User: How does this starting nanobody sit on its target, an LCCL domain-containing protein from Botryosphaeriaceae?

Target: MAAPPEKTIGDMSGKWVLERKLSTNMDKVMSLQGLSWVTIKALSIISVTEAYEQHVDEKGVTHIDVHPTVTGGFKGQDTKWIVDGVQRAVQHPEFGEMTQSSWWSDLTDVDDGYLREGWVYGEGERAGPKNLALKCSSEKAGFVLDGVWGFVDVDGKRYHARKTACKKDGKVENCTAVYSWKE

Starting binder: QVQLVESGGALVQPGGSLRLSCAASGFTSLIILSRWYRQAPGKEREWVATIATLTGDTAYEDSVKGRFTISRDDARNTVYLQMNSLKPEDTAVYYCAKKGYSGIGGGSKPSWGQGTQVTVSS

This is the structural model for those sequences.
């Protein structure tokens, strides 16, 4: 389903389904990250529902916890974002130690045109945060991911989307993951 | 506790056949790939075959294509390697590995079994 009007970048809590038919180039980014073709193909058929738990703590800092459920009701690895711009080390099951950070952005600090473009905004976002920006890197795998989360319009319907630019060895691959509202 | 148990290794003559089994238990994640590897004495572990658990798609290392077949039995949670036309260079310890789903951008590190010895004596 399209995103409800009250769901904005400031409150994405609820369940979101990955819409692979509306998403682009995810396989190209995974390939640049070093995943094998067989792994990418195996991942491409898995249904993914991501449950977001988003809240603001007592210090005014937003936390976004993402809990995936996949084909057969199995759980994936939880992801936790603290939206304060601080770099933190995390352990990634595929890539080992990674560095991640996230912050609110009006996109003036985003150089990549693919990441800046194509966002739509509701009334609540005019006075609040516009987009979430993220950076992840793996020294071992040799890539840097720059990301922006927000909302996009596809054929007159509003969806949550994550855009990614992956950079490795002077190469860049861009992708967009599109999510529909479930509940 | 994830456990993988390989079995079926034996001593065989060149040209013979064996079927290896890999029984799995204790997985709480969705298994996306099952693989066979082998390690000959003094050599690094090398990939032999892969099966994508949900689609049944397979892939093989060039030297075993047409001789080895990877397959699965979902009811028994078991993966097999049928090895035909065995050669002395197939002598190795054979290991099963399974990779579970962890996120959109990848799976978990593989879980490994203890291995089963295959010896092809010329």
């Amino acid at each position: 389903m399209a995103a409800p009007p009250e769901k904005t970048i400031g409150d994405m809590s609820g369940k979101w389904v990955l819409e692979r038919k509306l998403s682009t180039n995810m396989d190209k980014v995974m390939s640049l990250q070093g995943l094998s073709w067989v792994t990418i193909k195996a991942l491409s058929i898995i249904s993914v529902t991501e449950a977001y738990e988003q809240h603001v703590d007592e210090k005014g800092v937003t936390h976004i916890d993402v809990h995936p459920t996949v084909t057969g009701g199995f759980k994936g690895q939880d992801t936790k974002w603290i939206v304060d711009g601080v770099q933190r080390a995390v352990q990634h099951p595929e890539f080992g130690e990674m560095t991640q950070s996230s912050w609110w952005s009006d996109l003036t600090d985003v150089d990549d045109g693919y990441l800046r473009e194509g966002w739509v905004y509701g009334e609540g976002e005019r006075a609040g945060p516009k987009n979430l920006a993220l950076k992840c890197s793996s020294e071992k795998a040799g890539f840097v991911l720059d990301g922006v989360w927000g909302f996009v319009d596809v054929d007159g319907k509003r969806y949550h989307a994550r855009k990614t630019a992956c950079k490795k060895d002077g190469k860049v691959e861009n992708c967009t993951a599109v999510y529909s509202w479930k509940e | 506790q994830v456990q993988l148990v390989e079995s079926g290794g034996a001593l065989v003559q060149p040209g013979g056949s064996l079927r290896l089994s890999c029984a799995a238990s204790g997985f709480t994640s969705l298994i996306i790939l099952s693989r066979w590897y082998r390690q000959a004495p003094g050599k690094e572990r090398e990939w032999v075959a892969t099966i994508a658990t949900l689609t049944g798609d397979t892939a093989y290392e060039d030297s075993v294509k047409g001789r080895f077949t990877i397959s699965r039995d979902d009811a028994r949670n078991t993966v097999y390697l049928q090895m035909n036309s065995l050669k002395p260079e197939d002598t190795a310890v054979y290991y099963c590995a399974k990779k579970g789903y962890s996120g959109i951008g990848g799976g978990s590190k593989p879980s490994w079994g203890q291995g089963t010895q295959v010896t092809v004596s010329s």

Advisor: All structures and binding effects here are computed, not measured. Numbering runs sequentially along each chain, without an antibody scheme.

The binder's CDR1 lays Leu30 against target Ile46, Val70 and Phe74, while its Ile32 and Leu33 rest on a helix. In CDR2, Leu54 and Thr55 cover target Ile45, and binder Asp57 forms a salt bridge with target Lys41. CDR3 sets Tyr101 and Ile104 on hydrophobic surface and pairs Lys99 with target Glu94.

User: What happens with proline in place of Gly100 and phenylalanine in place of Gly105 in the binder?

Advisor: The modelled interface improves, making this variant the current lead. Where glycine only grazed the surface, Phe105 packs against target Met26, Val29, Met30 and Cys175. Filling that hydrophobic site probably helps, though Pro100, with no lasting contact, may also stiffen the loop.

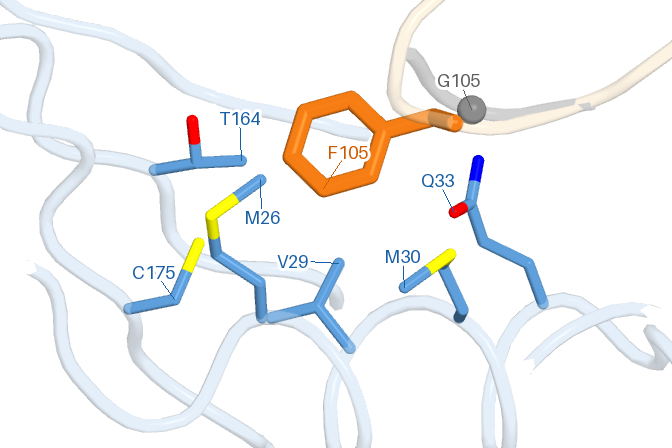
Phenylalanine (orange) in place of Gly105 (gray), with target residues including Met26, Val29, Met30 and Cys175 (blue). Each close-up shows one of several predicted models, with close polar atoms joined by dashes; some don't hold up in repeat predictions, and the text doesn't count them.

User: And phenylalanine in place of Leu30, aspartate in place of Phe105 and serine in place of Gly107?

Advisor: Predicted affinity is much lower. No reliable pose emerges, so new contacts are unknown, but a charge among the target's methionines is a plausible liability.

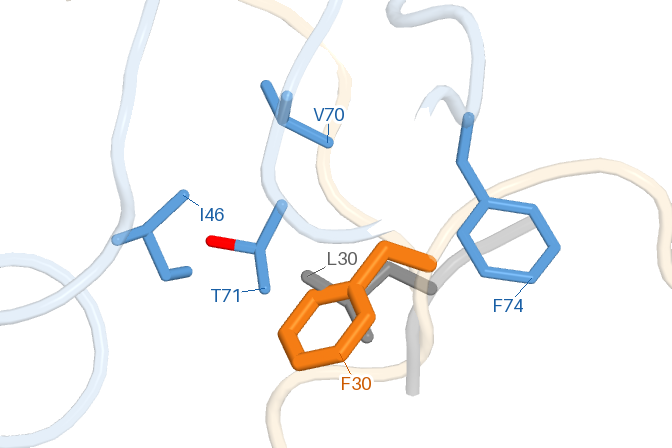
Phenylalanine in place of Leu30, near target Ile46, Val70 and Phe74.

User: What about methionine in place of Ile32, phenylalanine in place of both Leu54 and Tyr101, and isoleucine in place of Phe105?

Advisor: This variant greatly underperforms in silico. Several hydrophobic contact residues change shape at once and the binder's placement becomes uncertain, so no single edit can be blamed.

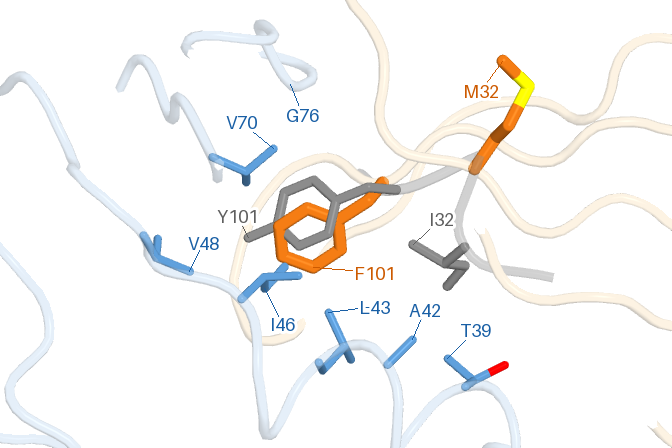
Phenylalanine in place of Tyr101 and methionine in place of Ile32, near target Leu43 and Ile46.

User: How about valine in place of Tyr101, glycine in place of Ser102 and alanine in place of Gly106?

Advisor: The combination is predicted to be helpful and becomes the current lead. Ala106 gains packing on target Glu94, Gly102 keeps the backbone hydrogen bond to target Gln77, and Ile104 reaches target Glu50 and Pro68. The gains may offset Val101 losing most of tyrosine's packing.

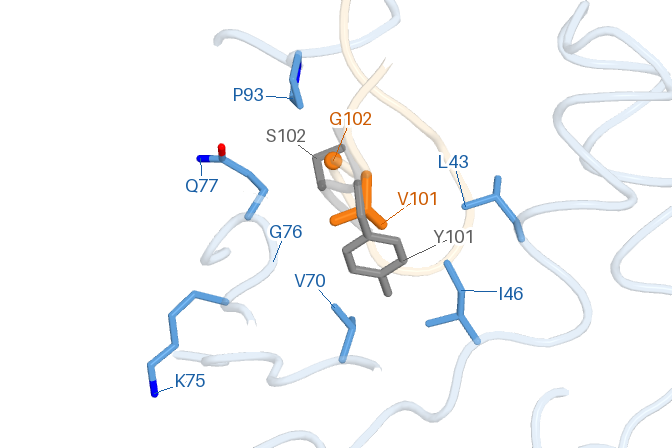
Valine in place of Tyr101 and glycine in place of Ser102, near target Val70 and Gln77.

User: And serine in place of Thr53, tyrosine in place of Val101 and proline in place of Lys109?

Advisor: It is predicted to bind worse. Tyrosine regains hydrophobic packing, but the binder shifts, losing Gly102's bond to target Gln77 and Leu33's contacts with target Val38 and Ala42. Those losses may outweigh the gain.

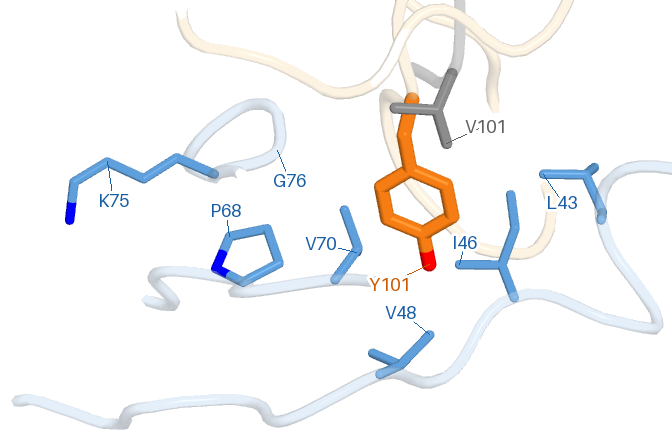
Tyrosine in place of Val101, near target Leu43, Ile46, Val48 and Val70.

User: What of valine in place of Ile32, isoleucine in place of Leu33, serine in place of Asp57 and asparagine in place of Gly102?

Advisor: The modelled interface deteriorates sharply, leaving no dependable pose. Removing the charge that pairs with target Lys41 while reshaping the helix contacts could be responsible.

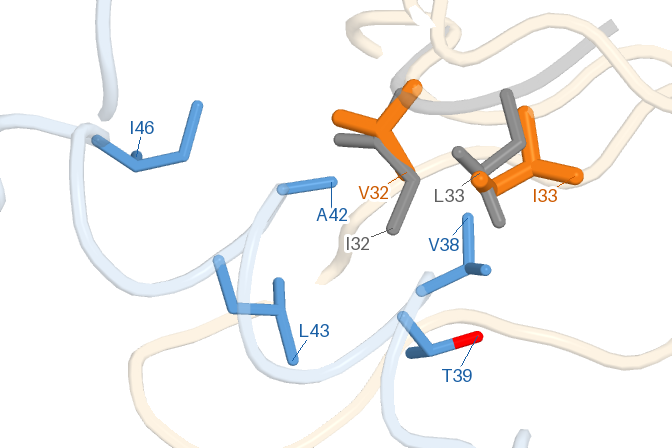
Isoleucine in place of Leu33 and valine in place of Ile32, near target Val38, Ala42 and Leu43.

User: And tyrosine in place of Val101, proline in place of both Gly107 and Lys109, and glycine in place of Ser108?

Advisor: Predicted affinity is higher, and this becomes the current lead. Tyr101 covers target Leu43, Ile46, Val48 and Val70. Pro107 trades a backbone hydrogen bond for packing on target Leu35, Thr39 and Glu94, and binder Arg35 gains a hydrogen bond to target Thr39. Tyr101 and Pro109 also appeared in a losing variant, so their value seems to depend on context.

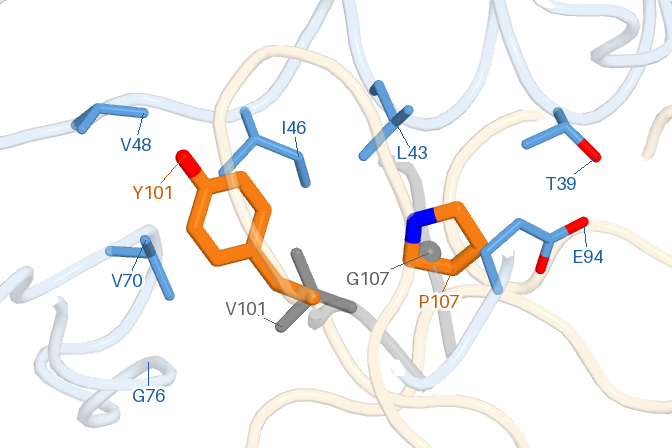
Tyrosine in place of Val101 and proline in place of Gly107, near target Thr39, Leu43 and Glu94.

User: What about phenylalanine in place of Asp57, methionine in place of Ile104 and valine in place of Gly108?

Advisor: Together they are predicted to be very harmful. The salt bridges to target Lys41 and Glu94 disappear, and binder residue 104 leaves target Met26 and Val48 for Met30. Both charge pairing and fit probably suffer.

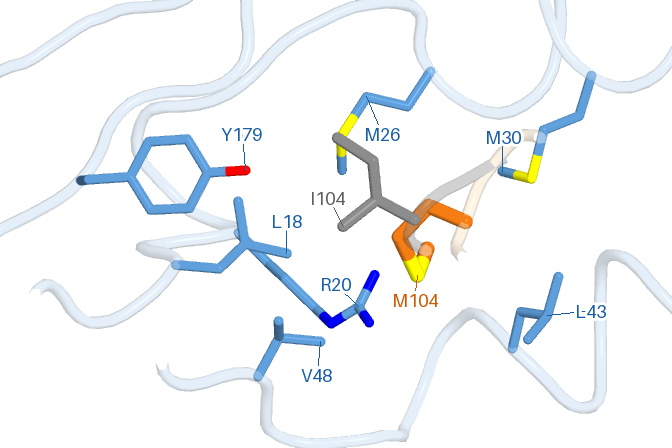
Methionine in place of Ile104, near target Met26, Met30 and Val48.

User: And tyrosine in place of Leu30, methionine in place of Thr55, valine in place of Thr58 and leucine in place of Pro109?

Advisor: This variant is predicted to bind far worse. Tyr30 gains a backbone bond to target Lys75 but gives up target Ile46, and binder Ile104 loses target Met26 and Val48. New polar contacts apparently cannot replace that packing.

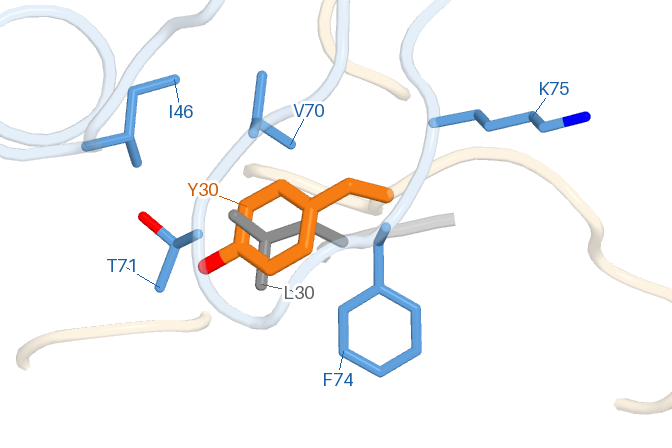
Tyrosine in place of Leu30, near target Ile46, Phe74 and Lys75.

User: How about valine in place of each of Leu30, Thr55 and Ala106, with glutamate in place of Asp57?

Advisor: It underperforms in silico. The shorter Val30 hardly reaches leucine's patch, and Glu57 makes no salt bridge to target Lys41. These losses seem to outweigh added packing on target Ala42 and His92.

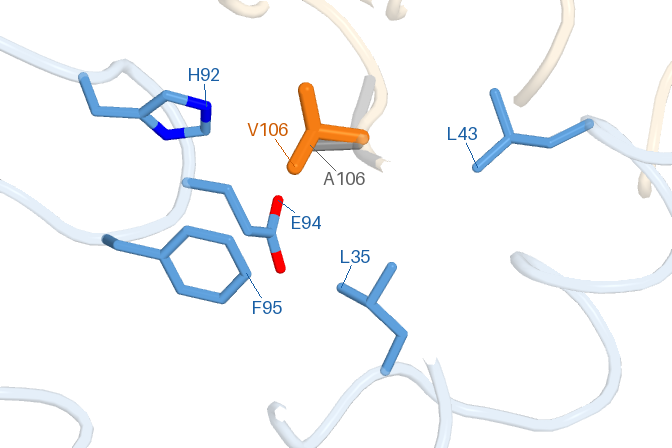
Valine in place of Ala106, near target His92 and Phe95.

User: And isoleucine in place of Leu30, phenylalanine in place of Tyr101 and leucine in place of Pro107?

Advisor: Predicted affinity is lower. Phe101 keeps tyrosine's partners, but Ile30 loses target Ile46, Leu107 loses target Leu35 and Glu94, and the binder's Arg35 hydrogen bond goes. Shape appears to matter beyond hydrophobicity.

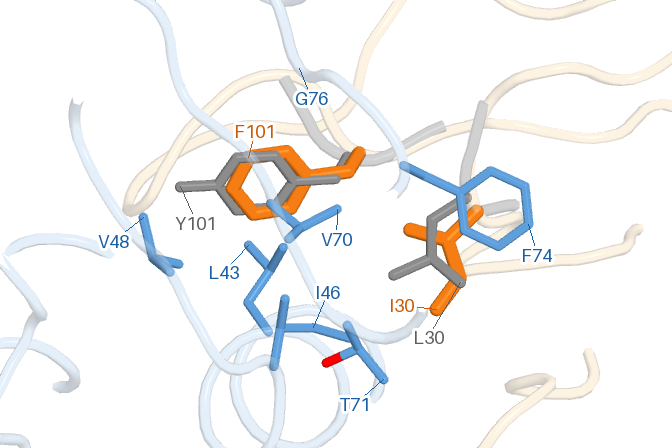
Phenylalanine in place of Tyr101 and isoleucine in place of Leu30, near target Ile46, Val70 and Phe74.

User: What of threonine in place of Ser29, histidine in place of Leu54, leucine in place of Pro107 and isoleucine in place of Gly108?

Advisor: The modelled interface deteriorates greatly. Leu107 finds different partners, including target Phe95 and Met98, while binder His54 only brushes target Ile45. The binder also loses packing on target Ile46 and Val48, suggesting that the new contacts come at the central patch's expense.

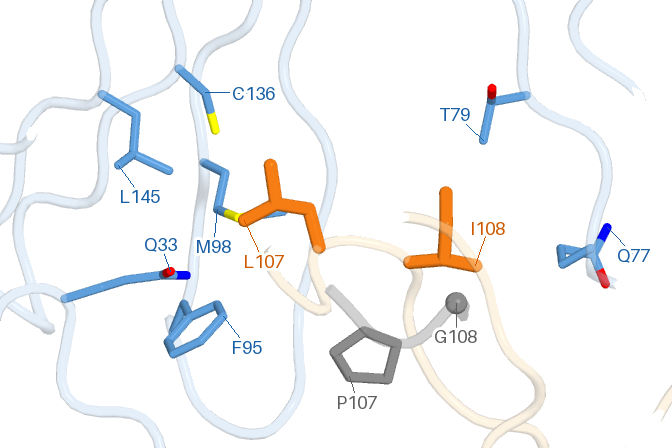
Leucine in place of Pro107 and isoleucine in place of Gly108, near target Gln77 and Phe95, with the old binder overlaid on the new pose.

User: And proline in place of Leu30, phenylalanine in place of both Asp57 and Tyr101, and glycine in place of Ala106?

Advisor: This set is predicted to be very harmful. Proline might distort CDR1, but without a trustworthy pose, contacts cannot explain the result.

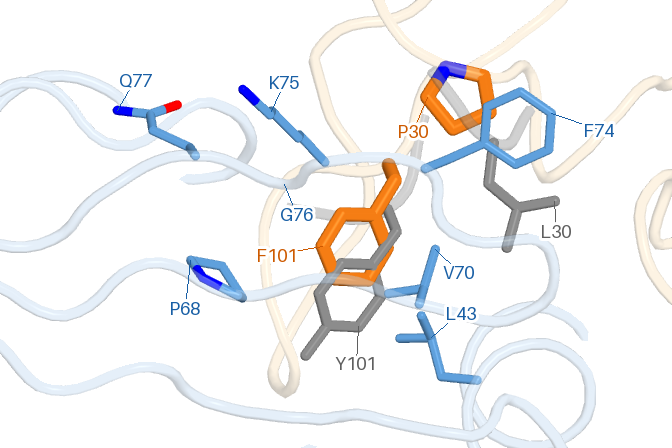
Phenylalanine in place of Tyr101 and proline in place of Leu30, near target Val70 and Phe74.

User: What about the same edits, but keeping Leu30?

Advisor: Predicted affinity is still far lower than the current lead's, though a pose returns. Phe101 retains its packing, Phe57 cannot form the salt bridge to target Lys41, and Gly106 loses target Phe95. Those losses are the likelier causes.

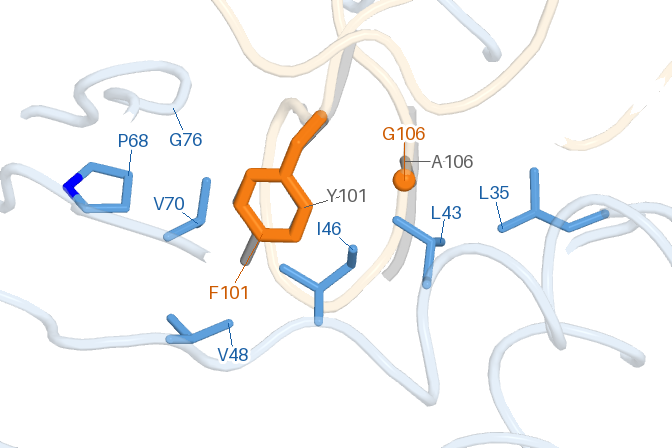
Phenylalanine in place of Tyr101 and glycine in place of Ala106, near target Leu35, Leu43 and Val70.

User: And serine in place of Thr28, phenylalanine in place of Asp57, arginine in place of Lys99 and asparagine in place of Pro109?

Advisor: The variant is predicted to bind worse. Arg99 preserves the pairing with target Glu94, and Asn109 still meets target Pro93. Phe57 lies against target Trp37 and Lys41 without balancing the lysine's charge, which is the likeliest cost.

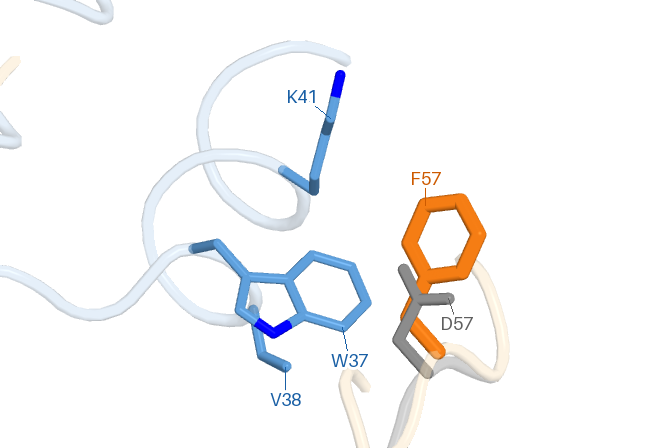
Phenylalanine in place of Asp57, near target Trp37, Val38 and Lys41.

User: How about phenylalanine in place of Thr50 and leucine in place of both Tyr101 and Ile104?

Advisor: It underperforms badly in silico and cannot be placed with confidence. Reshaping both side chains that meet target Val48 may spoil the fit, as may the added bulk at binder position 50.

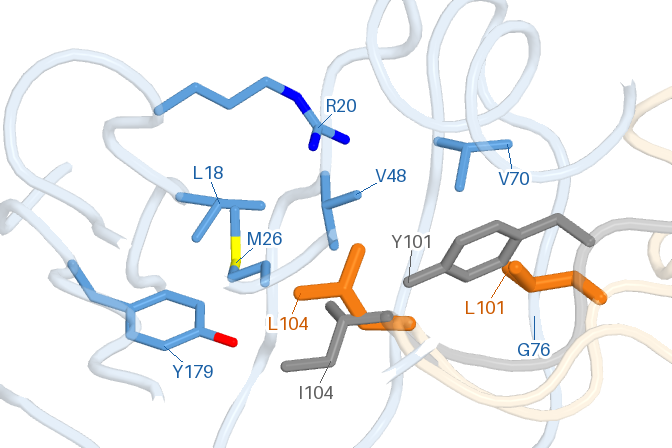
Leucine in place of both Tyr101 and Ile104, near target Met26, Val48 and Val70.

User: And glycine in place of both Phe105 and Pro107, serine in place of Gly108 and lysine in place of Pro109?

Advisor: The modelled interface deteriorates severely. Restoring these starting residues removes the packing of the phenylalanine and both prolines. The binder moves, and its Ile104 loses target Met26 and Val48, consistent with this stretch anchoring CDR3.

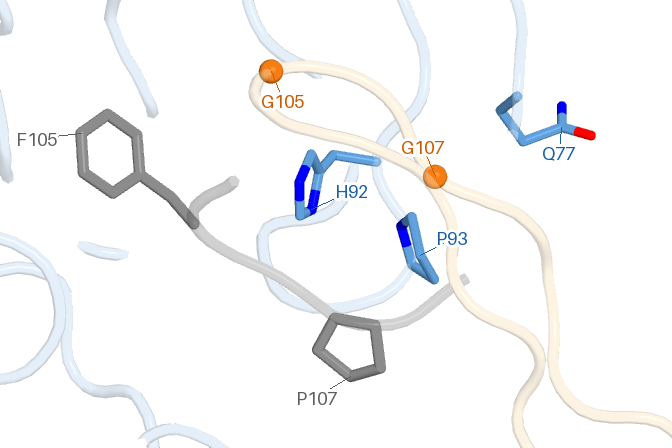
Glycine in place of both Phe105 and Pro107, near target Gln77, His92 and Pro93, with the old binder overlaid on the new pose.

User: What about glutamate in place of Asp57 and tryptophan in place of Pro109?

Advisor: The pair is predicted to be harmless but no real gain, so the current lead stays. Here Glu57 keeps the salt bridge to target Lys41, and Trp109 extends from target Pro93 onto Gln91 and His92. Preserving the charge pair may explain the tolerance.

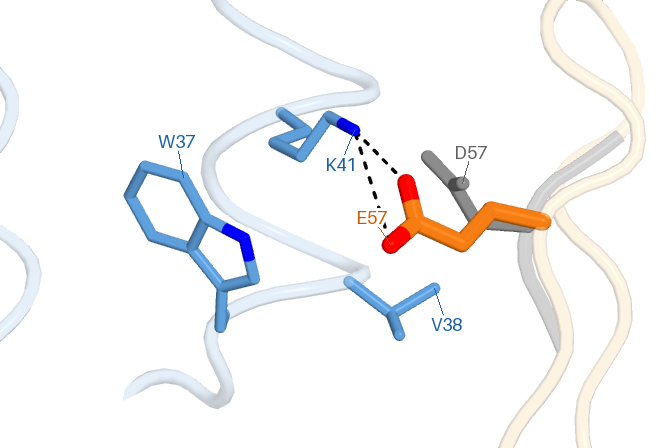
Glutamate in place of Asp57, near target Trp37, Val38 and Lys41.

User: Which design is best overall?

Advisor: The current lead, which is predicted to bind far better than the start, with a confidently modelled interface. It carries Pro100, Gly102, Phe105, Ala106, Pro107, Gly108 and Pro109, all in CDR3, with Tyr101 restored.

Final binder: QVQLVESGGALVQPGGSLRLSCAASGFTSLIILSRWYRQAPGKEREWVATIATLTGDTAYEDSVKGRFTISRDDARNTVYLQMNSLKPEDTAVYYCAKKPYGGIFAPGPPSWGQGTQVTVSS

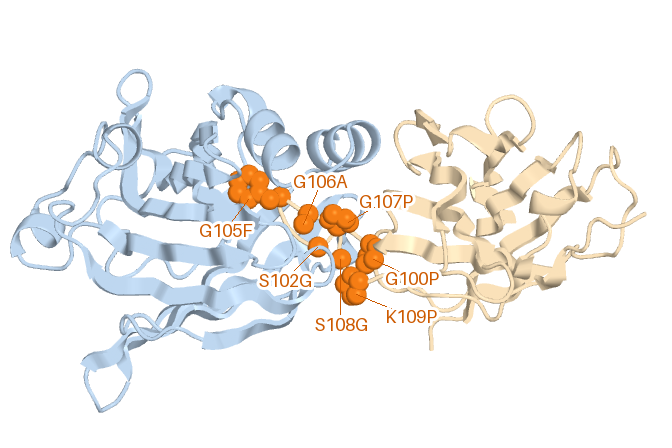
The final complex, with the target pale blue, the binder pale orange and side chains that differ from the start as orange spheres.

User: What does this target want from a binder?

Advisor: Because edits came in groups, individual preferences are inferences. The predictions favor closely fitted hydrophobic packing from CDR3: phenylalanine at 105 against target Met26, Val29 and Met30, isoleucine at 104 against target Val48, alanine at 106 against target Phe95, and proline at 107 against target Leu35 and Thr39. Binder Tyr101 covers the central patch, although valine also appears there in an improved variant. Outside CDR3, they favor leucine at 30 against target Ile46, Val70 and Phe74, with binder Ile32, Leu33 and Leu54 along the helix.

Around that packing, they favor an acidic side chain at binder position 57 for target Lys41 and a basic one at 99 for target Glu94, while binder position 109 appears more tolerant. They disfavor replacing the binder's Leu30, removing its charge at 57 or its ring at 105, and gaining new contacts at the cost of its Ile104 packing.